Scientist: The target is a DUF5655 domain-containing protein from Corynebacterium, and the binder is a nanobody.
Target sequence: MNNRDDVLEYFGARDAELALYDAFESAVLERWPDTRITVHRTQVSFYNRYLFAVASLPYRRMNGWPEHCLVITFGVTDQLTSPRIAVATEPYPRRWTHHVVVSRPEEIDDELMGWVGQAWTFSMEK
Starting nanobody: QVQLQESGGGLVQAGGSLRLSCTASGRTSDLFEMGWFRQAPGKEREFVATVEWDDGDTDYADSVKGRFTISRDNAKNTVYLQMNSLKPEDTAVYYCAASWFPFGGSPELVDYWGQGTQVTVSS

Co-folded model of the target and the binder:
Amino acid sequence: MNNRDDVLEYFGARDAELALYDAFESAVLERWPDTRITVHRTQVSFYNRYLFAVASLPYRRMNGWPEHCLVITFGVTDQLTSPRIAVATEPYPRRWTHHVVVSRPEEIDDELMGWVGQAWTFSMEK
Amino acid sequence: QVQLQESGGGLVQAGGSLRLSCTASGRTSDLFEMGWFRQAPGKEREFVATVEWDDGDTDYADSVKGRFTISRDNAKNTVYLQMNSLKPEDTAVYYCAASWFPFGGSPELVDYWGQGTQVTVSS
């Protein structure tokens, strides 16, 4: 399925955010080529057997967030500790949702993709 | 930081109606999305409906479209699920969900859950 038109529609004229998305999408597909990607009105979702990550435009800009950024969201069993984690919540025991704000393509790095990989494994072994 | 409390569950005959409520308290000003999921015995928690906090835009699972309506009252920090034309397969524990970021029908990305309210639809 060709999702490119849907991705372009989701990002619109937000060229900086689209570049961040393209770097993230490429990093995901390089590691997990069979990933299914679905574009929704509010986010772009990444699946193996189940959802393992989401890329989204920020809903509202919080104090200190970059003007042009992308939010990467994923869930794992333990709380990660890093200044890069903008928000982490535990909706139920041992299920932690993490939100990471990225503003430059080089922030799509081995550390971030390692966290996404933990979420990928958690989702696949569910 | 955010607590969700559901109400309105119960026993109803097929074809009947129920209205669920979920009130959010605590740090609610940054919520993006609220919604409803349900879980029948032996099954995984599944998406039912969602509404965006600011825009009021909604989305529904195919299995409930045309029968269920989600709405919100911003002044009361409350979302409602009006469930009409109920069927036995709608029997489940219904969970309120909320997040600071989009979860798009994906329970793995929900930030906060309620404790759940039982809906039982008898044939």
């Amino acid at each position: 399925m060709n999702n490119r038109d849907d991705v372009l529609e989701y990002f619109g004229a937000r060229d900086a955010e689209l570049a961040l998305y393209d770097a993230f999408e490429s990093a995901v597909l390089e590691r997990w080529p069979d990933t299914r990607i679905t574009v929704h009105r509010t986010q772009v979702s990444f699946y193996n057997r189940y959802l393992f990550a989401v890329a989204s435009l920020p809903y509202r800009r919080m104090n200190g967030w970059p003007e042009h950024c992308l939010v990467i969201t994923f869930g794992v069993t333990d709380q990660l500790t890093s200044p890069r984690i903008a928000v982490a919540t535990e909706p139920y025991p041992r299920r932690w949702t993490h939100h990471v704000v990225v503003s430059r393509p080089e922030e799509i790095d081995d550390e971030l993709m390692g966290w996404v990989g933990q979420a990928w494994t958690f989702s696949m072994e569910k | 930081q955010v607590q969700l409390q559901e109400s309105g569950g119960g026993l109803v005959q097929a074809g009947g109606s129920l209205r669920l409520s979920c009130t959010a308290s605590g740090r609610t000003s940054d919520l993006f999305e609220m919604g409803w999921f349900r879980q029948a015995p032996g099954k995984e928690r599944e998406f039912v409906a969602t509404v965006e906090w600011d825009d009021g835009d909604t989305d529904y699972a195919d299995s409930v479209k045309g029968r269920f309506t989600i709405s919100r009252d911003n002044a009361k920090n409350t979302v409602y699920l009006q469930m009409n034309s109920l069927k036995p397969e709608d029997t489940a524990v219904y969970y309120c969900a909320a997040s600071w970021f989009p979860f798009g029908g994906s329970p793995e990305l929900v930030d906060y859950w309620g404790q759940g309210t039982q809906v039982t639809v008898s044939s």
Structures and binding effects alike are computed, judged in silico by how a model rates the interface, and nothing here is measured. Residues are numbered sequentially along each chain. Take E108F first, in the nanobody's CDR3. Is this mutation harmful or helpful to the complex with the target?

Colleague: Neither; it is predicted to be roughly neutral, so the starting design remains the best design so far. Glu108 forms a salt bridge with the target's Lys126. Phe108 gives that up and packs on the target's Leu51 and Arg95 instead. Elsewhere, the binder's Asp57 loses its salt bridge with Arg41, and its Leu109 shifts from Leu51 to Gln43. The new packing probably makes up for the lost charge pairing.

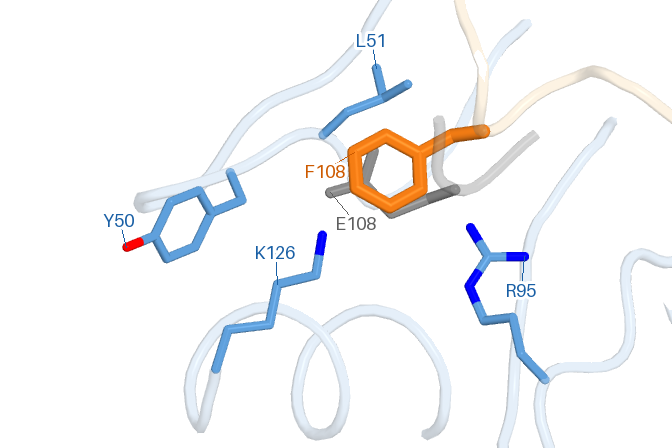
Close-up of E108F, with the old side chain in gray, the new one in orange and the target's Tyr50, Leu51, Arg95 and Lys126 in blue. Only one of the repeated predictions is pictured each time, with dashes for its possible hydrogen bonds; the text goes by what most predictions agree on, which may be fewer bonds.

Scientist: Now D54L, in CDR2, on that same starting design. Does it confer improved recognition of the target?

Colleague: No; recognition is predicted to be about the same, and the best design so far doesn't change. Asp54 makes a salt bridge with the target's Arg60, while Leu54 has no steady contact with the target at all. The binder's Trp113, in the framework, picks up a hydrogen bond to Tyr92. A leucine can't pair with a charged arginine, so the salt bridge is presumably worth little here.

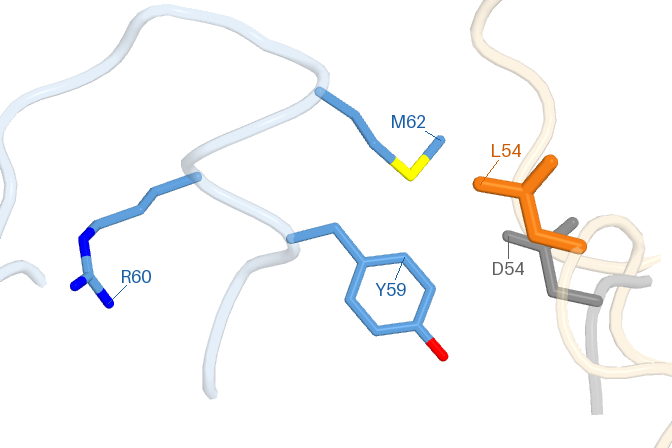
Close-up of D54L, with the target's Tyr59, Arg60 and Met62.

Scientist: What about D111F, near the end of CDR3? With this mutation, is binding to the target tightened or loosened?

Colleague: Loosened, by the look of the predictions, so the starting design stays in place. Asp111 hydrogen-bonds to the target's Thr89 and His99 and also packs against Thr89. With Phe111, the model finds no placement it trusts, so no new contacts can be read off. The likely problem is polarity: a phenylalanine side chain can't replace those hydrogen bonds.

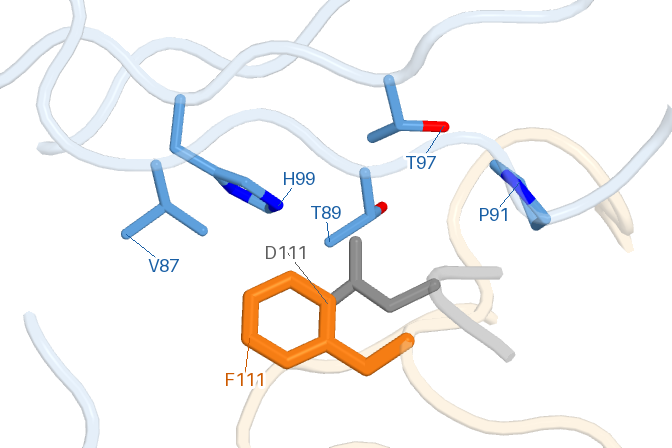
Close-up of D111F, with the target's Val87, Thr89, Pro91, Thr97 and His99.

Scientist: The next variant joins three mutations, L31Y + F32S in CDR1 and G104F in CDR3. Is the set harmful or helpful to the complex with the target?

Colleague: Harmful, according to the predictions, and it isn't carried forward. In the best design so far, Phe32 packs on the target's Thr42 and Tyr59. Leu31 only grazes Tyr59 and Arg60, and Gly104 only grazes Gln43. None of the three new residues is placed with confidence. Phe32 has the most contact to lose, and serine is far smaller, but the variant can't show which mutation does the damage.

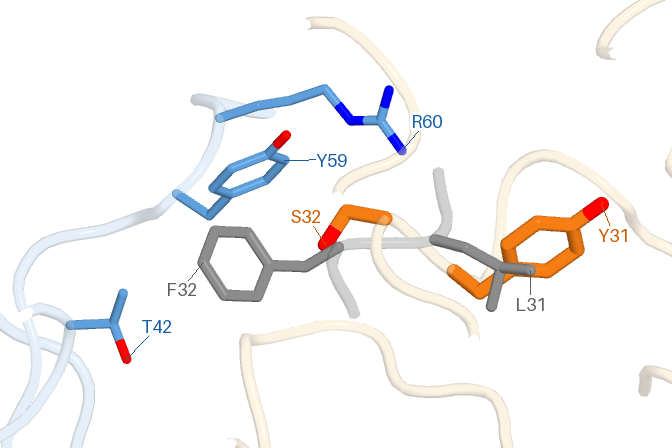
Close-up of L31Y and F32S, with the target's Thr42, Tyr59 and Arg60.

Scientist: Then D30N + D54Y, one mutation in CDR1 and one in CDR2. Does the pair confer improved recognition of the target?

Colleague: No; recognition is predicted to be essentially unaffected, and the starting design is still the best design so far. Asp30 packs on the target's Met62, whereas Asn30 makes only light contact with Met62 and Arg60. Tyr54 swaps the salt bridge with Arg60 for packing on Tyr59 and Arg60. The backbone of the binder's Phe103 also gains a hydrogen bond to Gln43. Aromatic packing at 54 may offset the lost charge pair, though the two mutations aren't separated.

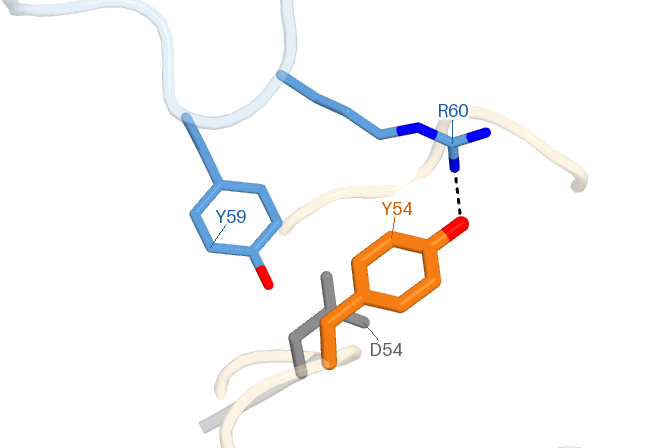
Close-up of D54Y, with the target's Tyr59 and Arg60.

Scientist: Consider D57N + E108D, in CDR2 and CDR3. With both, is binding to the target tightened or loosened?

Colleague: Tightened, by prediction, and this variant becomes the best design so far, so both mutations are carried forward. Asp57 has a salt bridge with the target's Arg41; Asn57 has no charge but still packs on that arginine. Asp108 keeps the salt bridge with Lys126 that Glu108 makes, and adds packing on Phe122. The shorter acid may simply fit better there, but the gain belongs to the pair, not to either mutation alone.

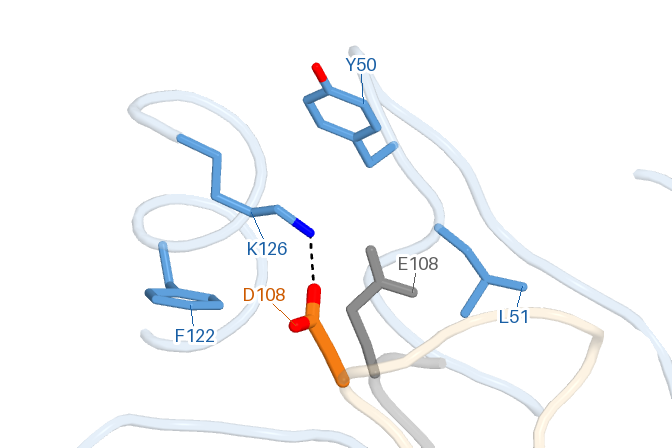
Close-up of E108D, with the target's Tyr50, Leu51, Phe122 and Lys126.

Scientist: On that new background, try G104H in CDR3. Is it harmful or helpful to the complex with the target?

Colleague: Harmful, the predictions say, so glycine stays at 104. Gly104 lies lightly against the target's Gln43, Ser45, Tyr47 and Leu51. His104 instead packs on the target's His40 and hydrogen-bonds to it. On paper that is a richer set of contacts, yet the variant ranks worse. A likely reason is size, since a bulky ring has to fit where glycine has no side chain.

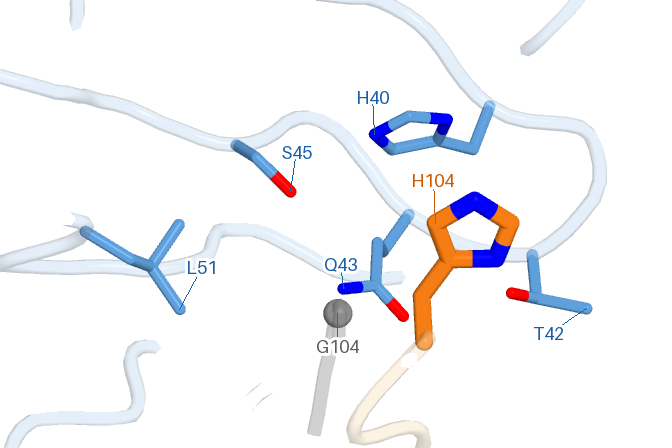
Close-up of G104H, with the target's His40, Thr42, Gln43, Ser45 and Leu51.

Scientist: And F32Y, in CDR1, which adds just a hydroxyl group? Does it confer improved recognition of the target?

Colleague: No, recognition is predicted to worsen, and Phe32 stays. Phe32 packs on the target's Thr42 and Tyr59; Tyr32 keeps only Tyr59. The binder's Asn57 also loses its packing on Arg41, while its framework Arg45 gains a hydrogen bond to Tyr92. That gain doesn't appear to compensate. The added polar group probably suits this packed spot less well than a plain ring.

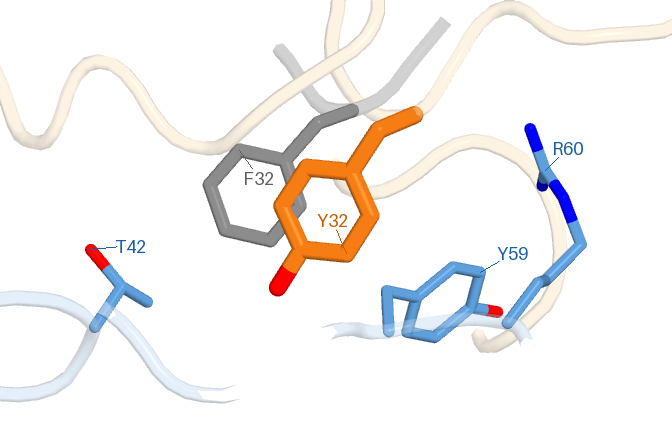
Close-up of F32Y, with the target's Thr42, Tyr59 and Arg60.

Scientist: Here is another triple: D55E in CDR2 with F101Y + L109P in CDR3. With all three, is binding to the target tightened or loosened?

Colleague: Loosened, and by a large margin in the predictions, so none of them is kept. Phe101 packs on the target's Trp65, Val71 and His99, and Leu109 packs on Leu51, Val54, Thr73 and Phe74. Asp55 merely brushes Tyr59. The model has no trustworthy placement for any of the replacements. Two well-packed positions change at once, which may explain the size of the drop, but blame can't be divided among the three.

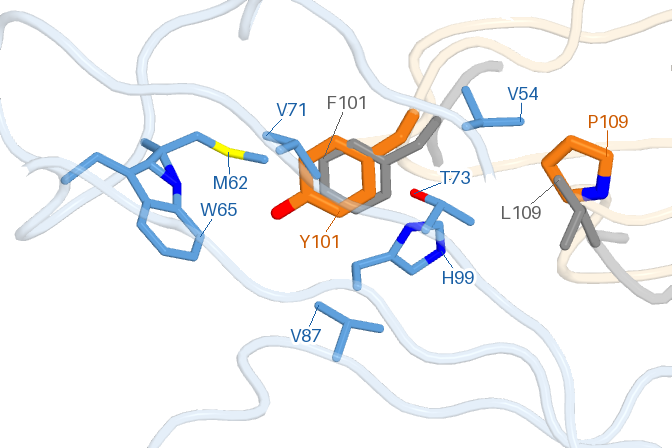
Close-up of F101Y and L109P, with the target's Val54, Met62, Trp65, Val71, Thr73, Val87 and His99.

Scientist: Back to a single change, N57L in CDR2. Is it harmful or helpful to the complex with the target?

Colleague: Harmful, by prediction, so the asparagine is kept. Both Asn57 and Leu57 pack on the target's Arg41, so the listed contacts look the same. The difference probably lies in polarity: leucine offers a charged arginine only a greasy surface, while asparagine is polar.

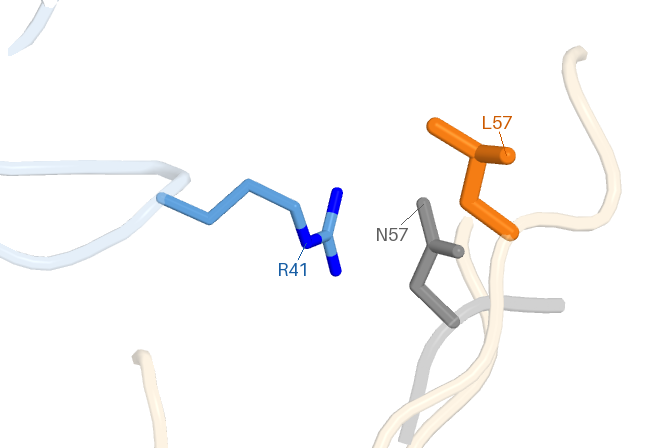
Close-up of N57L, with the target's Arg41.

Scientist: W100L trims a large aromatic residue in CDR3. Does it confer improved recognition of the target?

Colleague: Yes, recognition is predicted to improve, and W100L joins D57N and E108D in the best design so far. The contacts don't explain it. Trp100 packs on the target's Val87, whereas Leu100 only skims Val87 and Thr89, which on its own would suggest a loss. Perhaps the smaller side chain relieves some crowding, but that is a guess.

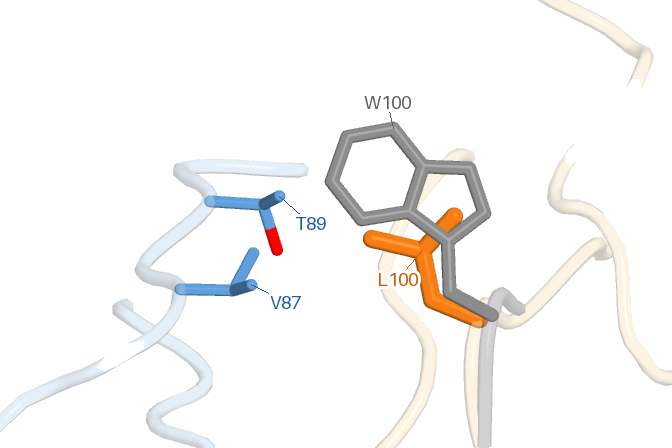
Close-up of W100L, with the target's Val87 and Thr89.

Scientist: With Leu100 in place, look at S106L + D111R, both in CDR3. Is binding to the target tightened or loosened?

Colleague: Loosened, and severely, if the predictions hold; neither mutation is kept. Ser106 packs on the target's Leu51. Asp111 hydrogen-bonds to Thr89 and His99 and packs on both. Neither Leu106 nor Arg111 has a confident placement. Arginine reverses the charge at 111, a plausible source of trouble, though this variant doesn't isolate it from the change at 106.

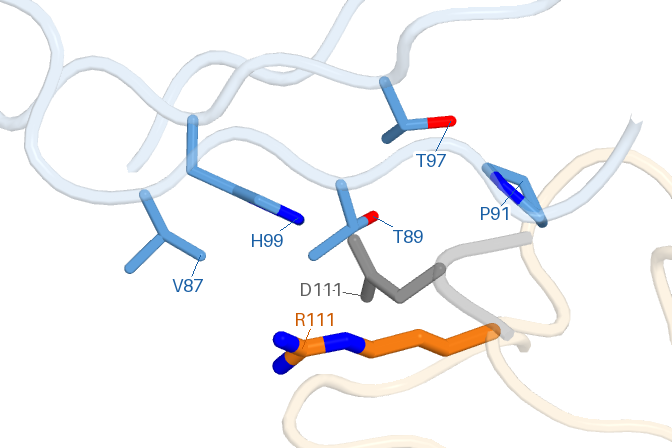
Close-up of D111R, with the target's Val87, Thr89, Pro91, Thr97 and His99.

Scientist: Next, F101L on its own, in the middle of CDR3. Is it harmful or helpful to the complex with the target?

Colleague: Harmful, and strongly so in the predictions; Phe101 stays. Phe101 packs on the target's Trp65, Val71 and His99. Leu101 keeps Val71 and His99 but loses Trp65. The binder's Leu100 gains packing on Val87, yet three neighbors lose contacts: Pro102 with Ser56, Ser106 with Leu51, and Leu109 with Phe74. Leucine is smaller and not aromatic, so it probably fills this site poorly.

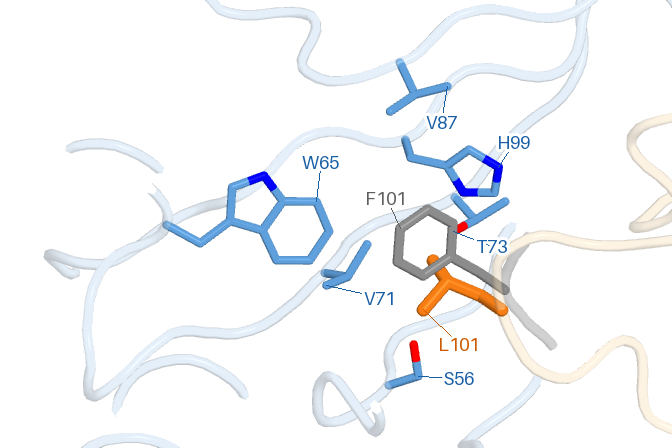
Close-up of F101L, with the target's Ser56, Trp65, Val71, Thr73, Val87 and His99.

Scientist: Then N57D + P102V + L109A, where the first restores the starting aspartate in CDR2 and the others fall in CDR3. Does the set confer improved recognition of the target?

Colleague: No, recognition is predicted to worsen by a wide margin, and the best design so far is unchanged. Asn57 packs on the target's Arg41, Pro102 on Thr42, Gln43 and Ser56, and Leu109 on Leu51, Val54, Thr73 and Phe74. No replacement is placed with confidence. Alanine is much smaller than leucine and likely leaves Leu109's site underfilled, but the three effects can't be told apart.

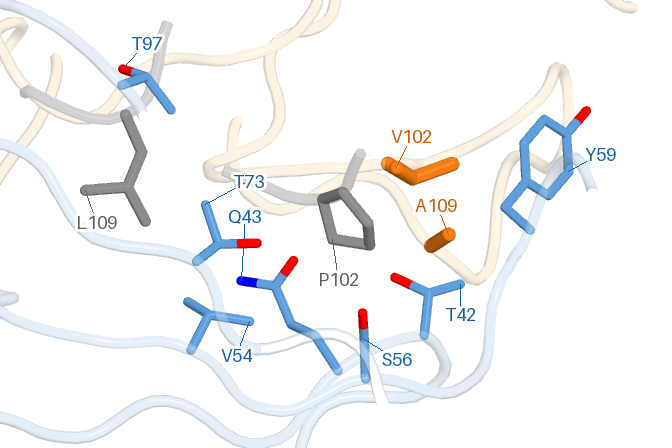
Close-up of P102V and L109A, with the target's Thr42, Gln43, Val54, Ser56, Tyr59, Thr73 and Thr97.

Scientist: What of D55R + N57L in CDR2, together with F101M in CDR3? With these, is binding to the target tightened or loosened?

Colleague: Loosened, by the look of the predictions, so none is carried forward. Arg55 packs on the target's Tyr59 but sits close to Arg41, and two positive charges should repel. Leu57 only touches Arg41 lightly. Met101 keeps Val71 and His99 but loses Trp65. Around it, Pro102 loses Gln43 and Ser56, and Ser106 loses Leu51. The shares of the three mutations stay unknown.

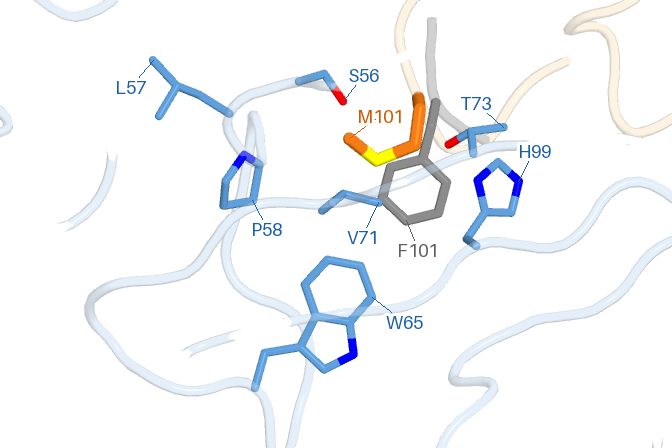
Close-up of F101M, with the target's Ser56, Leu57, Pro58, Trp65, Val71, Thr73 and His99.

Scientist: Another three-part variant is M34V in CDR1, D54E in CDR2 and V110S in CDR3. Is it harmful or helpful to the complex with the target?

Colleague: Helpful, by prediction, and all three mutations enter the best design so far. Position 34 has no steady target contact before or after. Glu54 keeps the salt bridge with the target's Arg60 but drops Asp54's packing on Tyr59. Residue 110 hydrogen-bonds to Thr97 through its backbone, which may be why the change to serine preserves that bond. Asp108 gains packing on Arg95 and Leu109 on Ala53, while Asp30 loses Met62. No one mutation can claim the gain.

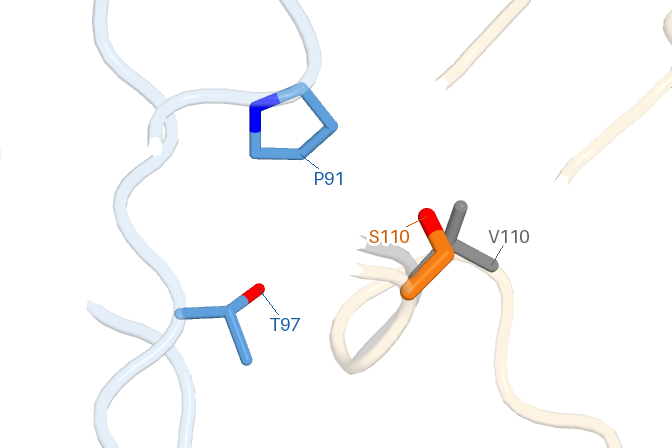
Close-up of V110S, with the target's Pro91 and Thr97.

Scientist: On this background, take D55P in CDR2 with D108E + D111L in CDR3. Does the combination confer improved recognition of the target?

Colleague: No, recognition is predicted to be far worse, and the set is dropped. Asp55 has no steady contact to lose. Asp108, however, has salt bridges with the target's Arg95 and Lys126, packs on Arg95 and Phe122, and hydrogen-bonds to Arg95 through its backbone. Asp111 hydrogen-bonds to Thr89 and His99. None of the new residues is placed reliably. Leucine can't supply Asp111's hydrogen bonds, a likely part of the loss, but the combination hides how much.

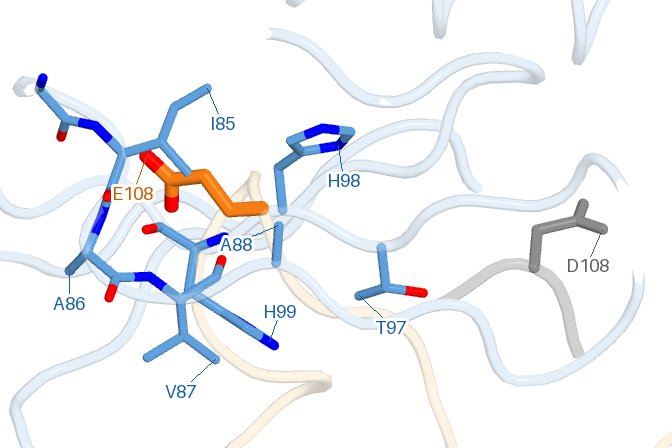
Close-up of D108E, the variant laid onto the earlier design's pose, with the target's Arg84, Ile85, Ala86, Val87, Ala88, Thr97, His98 and His99.

Scientist: And F101M + Y112K, both in CDR3? Is binding to the target tightened or loosened?

Colleague: Loosened, and heavily, according to the predictions, so both positions stay as they are. Phe101 packs on the target's Trp65, Val71 and His99, while Tyr112 only grazes Thr89 and Pro91. Neither Met101 nor Lys112 has a dependable placement. Losing the aromatic ring at 101 is probably costly, but the share due to Lys112 is unknown.

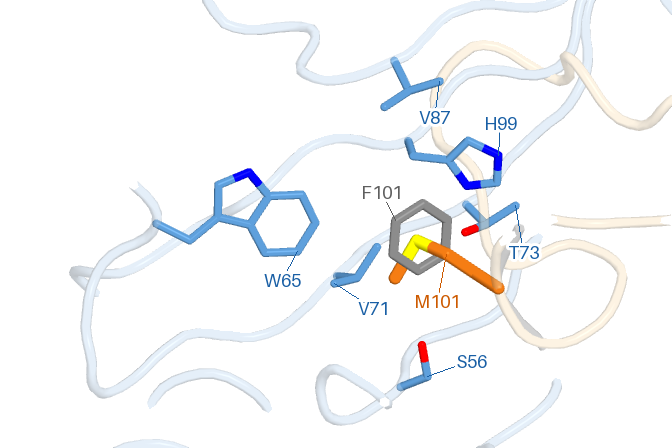
Close-up of F101M, the variant laid onto the earlier design's pose, with the target's Ser56, Trp65, Val71, Thr73, Val87 and His99.

Scientist: So which design comes out on top, and how does it compare with the start?

Colleague: It is the one carrying M34V + D54E + D57N + W100L + E108D + V110S, predicted to be far better than the starting design, with a confidently modelled interface.
Final nanobody: QVQLQESGGGLVQAGGSLRLSCTASGRTSDLFEVGWFRQAPGKEREFVATVEWEDGNTDYADSVKGRFTISRDNAKNTVYLQMNSLKPEDTAVYYCAASLFPFGGSPDLSDYWGQGTQVTVSS

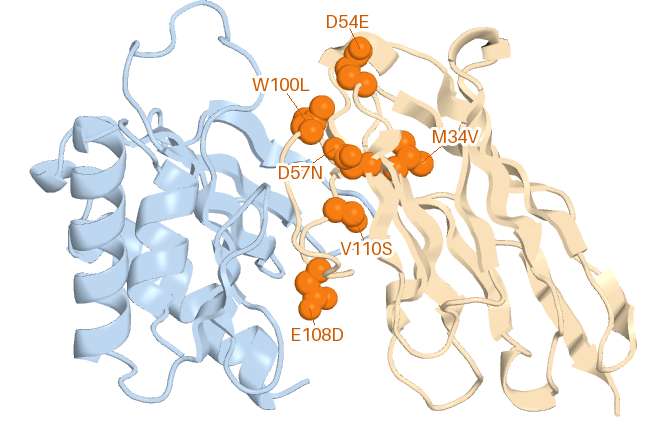
The whole final complex, with the target in pale blue, the binder in pale orange and the side chains that differ from the start as orange spheres.

Scientist: What does this target want from a binder, then?

Colleague: The predictions favor a greasy, well-filled center in CDR3. Position 101 wants phenylalanine: leucine alone is far worse, and the variants with methionine or tyrosine also fall. Leu109 packs on several strand residues, and both variants that replace it do badly, though always alongside other changes. Position 100 is different, because leucine beats tryptophan there.

Polar and acidic groups matter around that center. Asp111 is best left alone: phenylalanine is worse by itself, and arginine and leucine fail in combinations. Asp108 faces the target's Arg95 and Lys126, so an acid makes sense, though phenylalanine is neutral in the starting design and the gain from aspartate comes paired with D57N. At 57, asparagine against Arg41 is favored over leucine. Position 54, near Arg60, is forgiving: leucine is neutral, and glutamate belongs to a helpful triple.

In CDR1, Phe32 should stay a plain aromatic, since even tyrosine is worse. Gly104 should stay small, as histidine is worse. The things to avoid are shrinking Phe101, removing Asp111's polar contacts, adding bulk at 104, and placing positive charge near the target's arginines, although that last caution rests on one combined variant and general chemistry.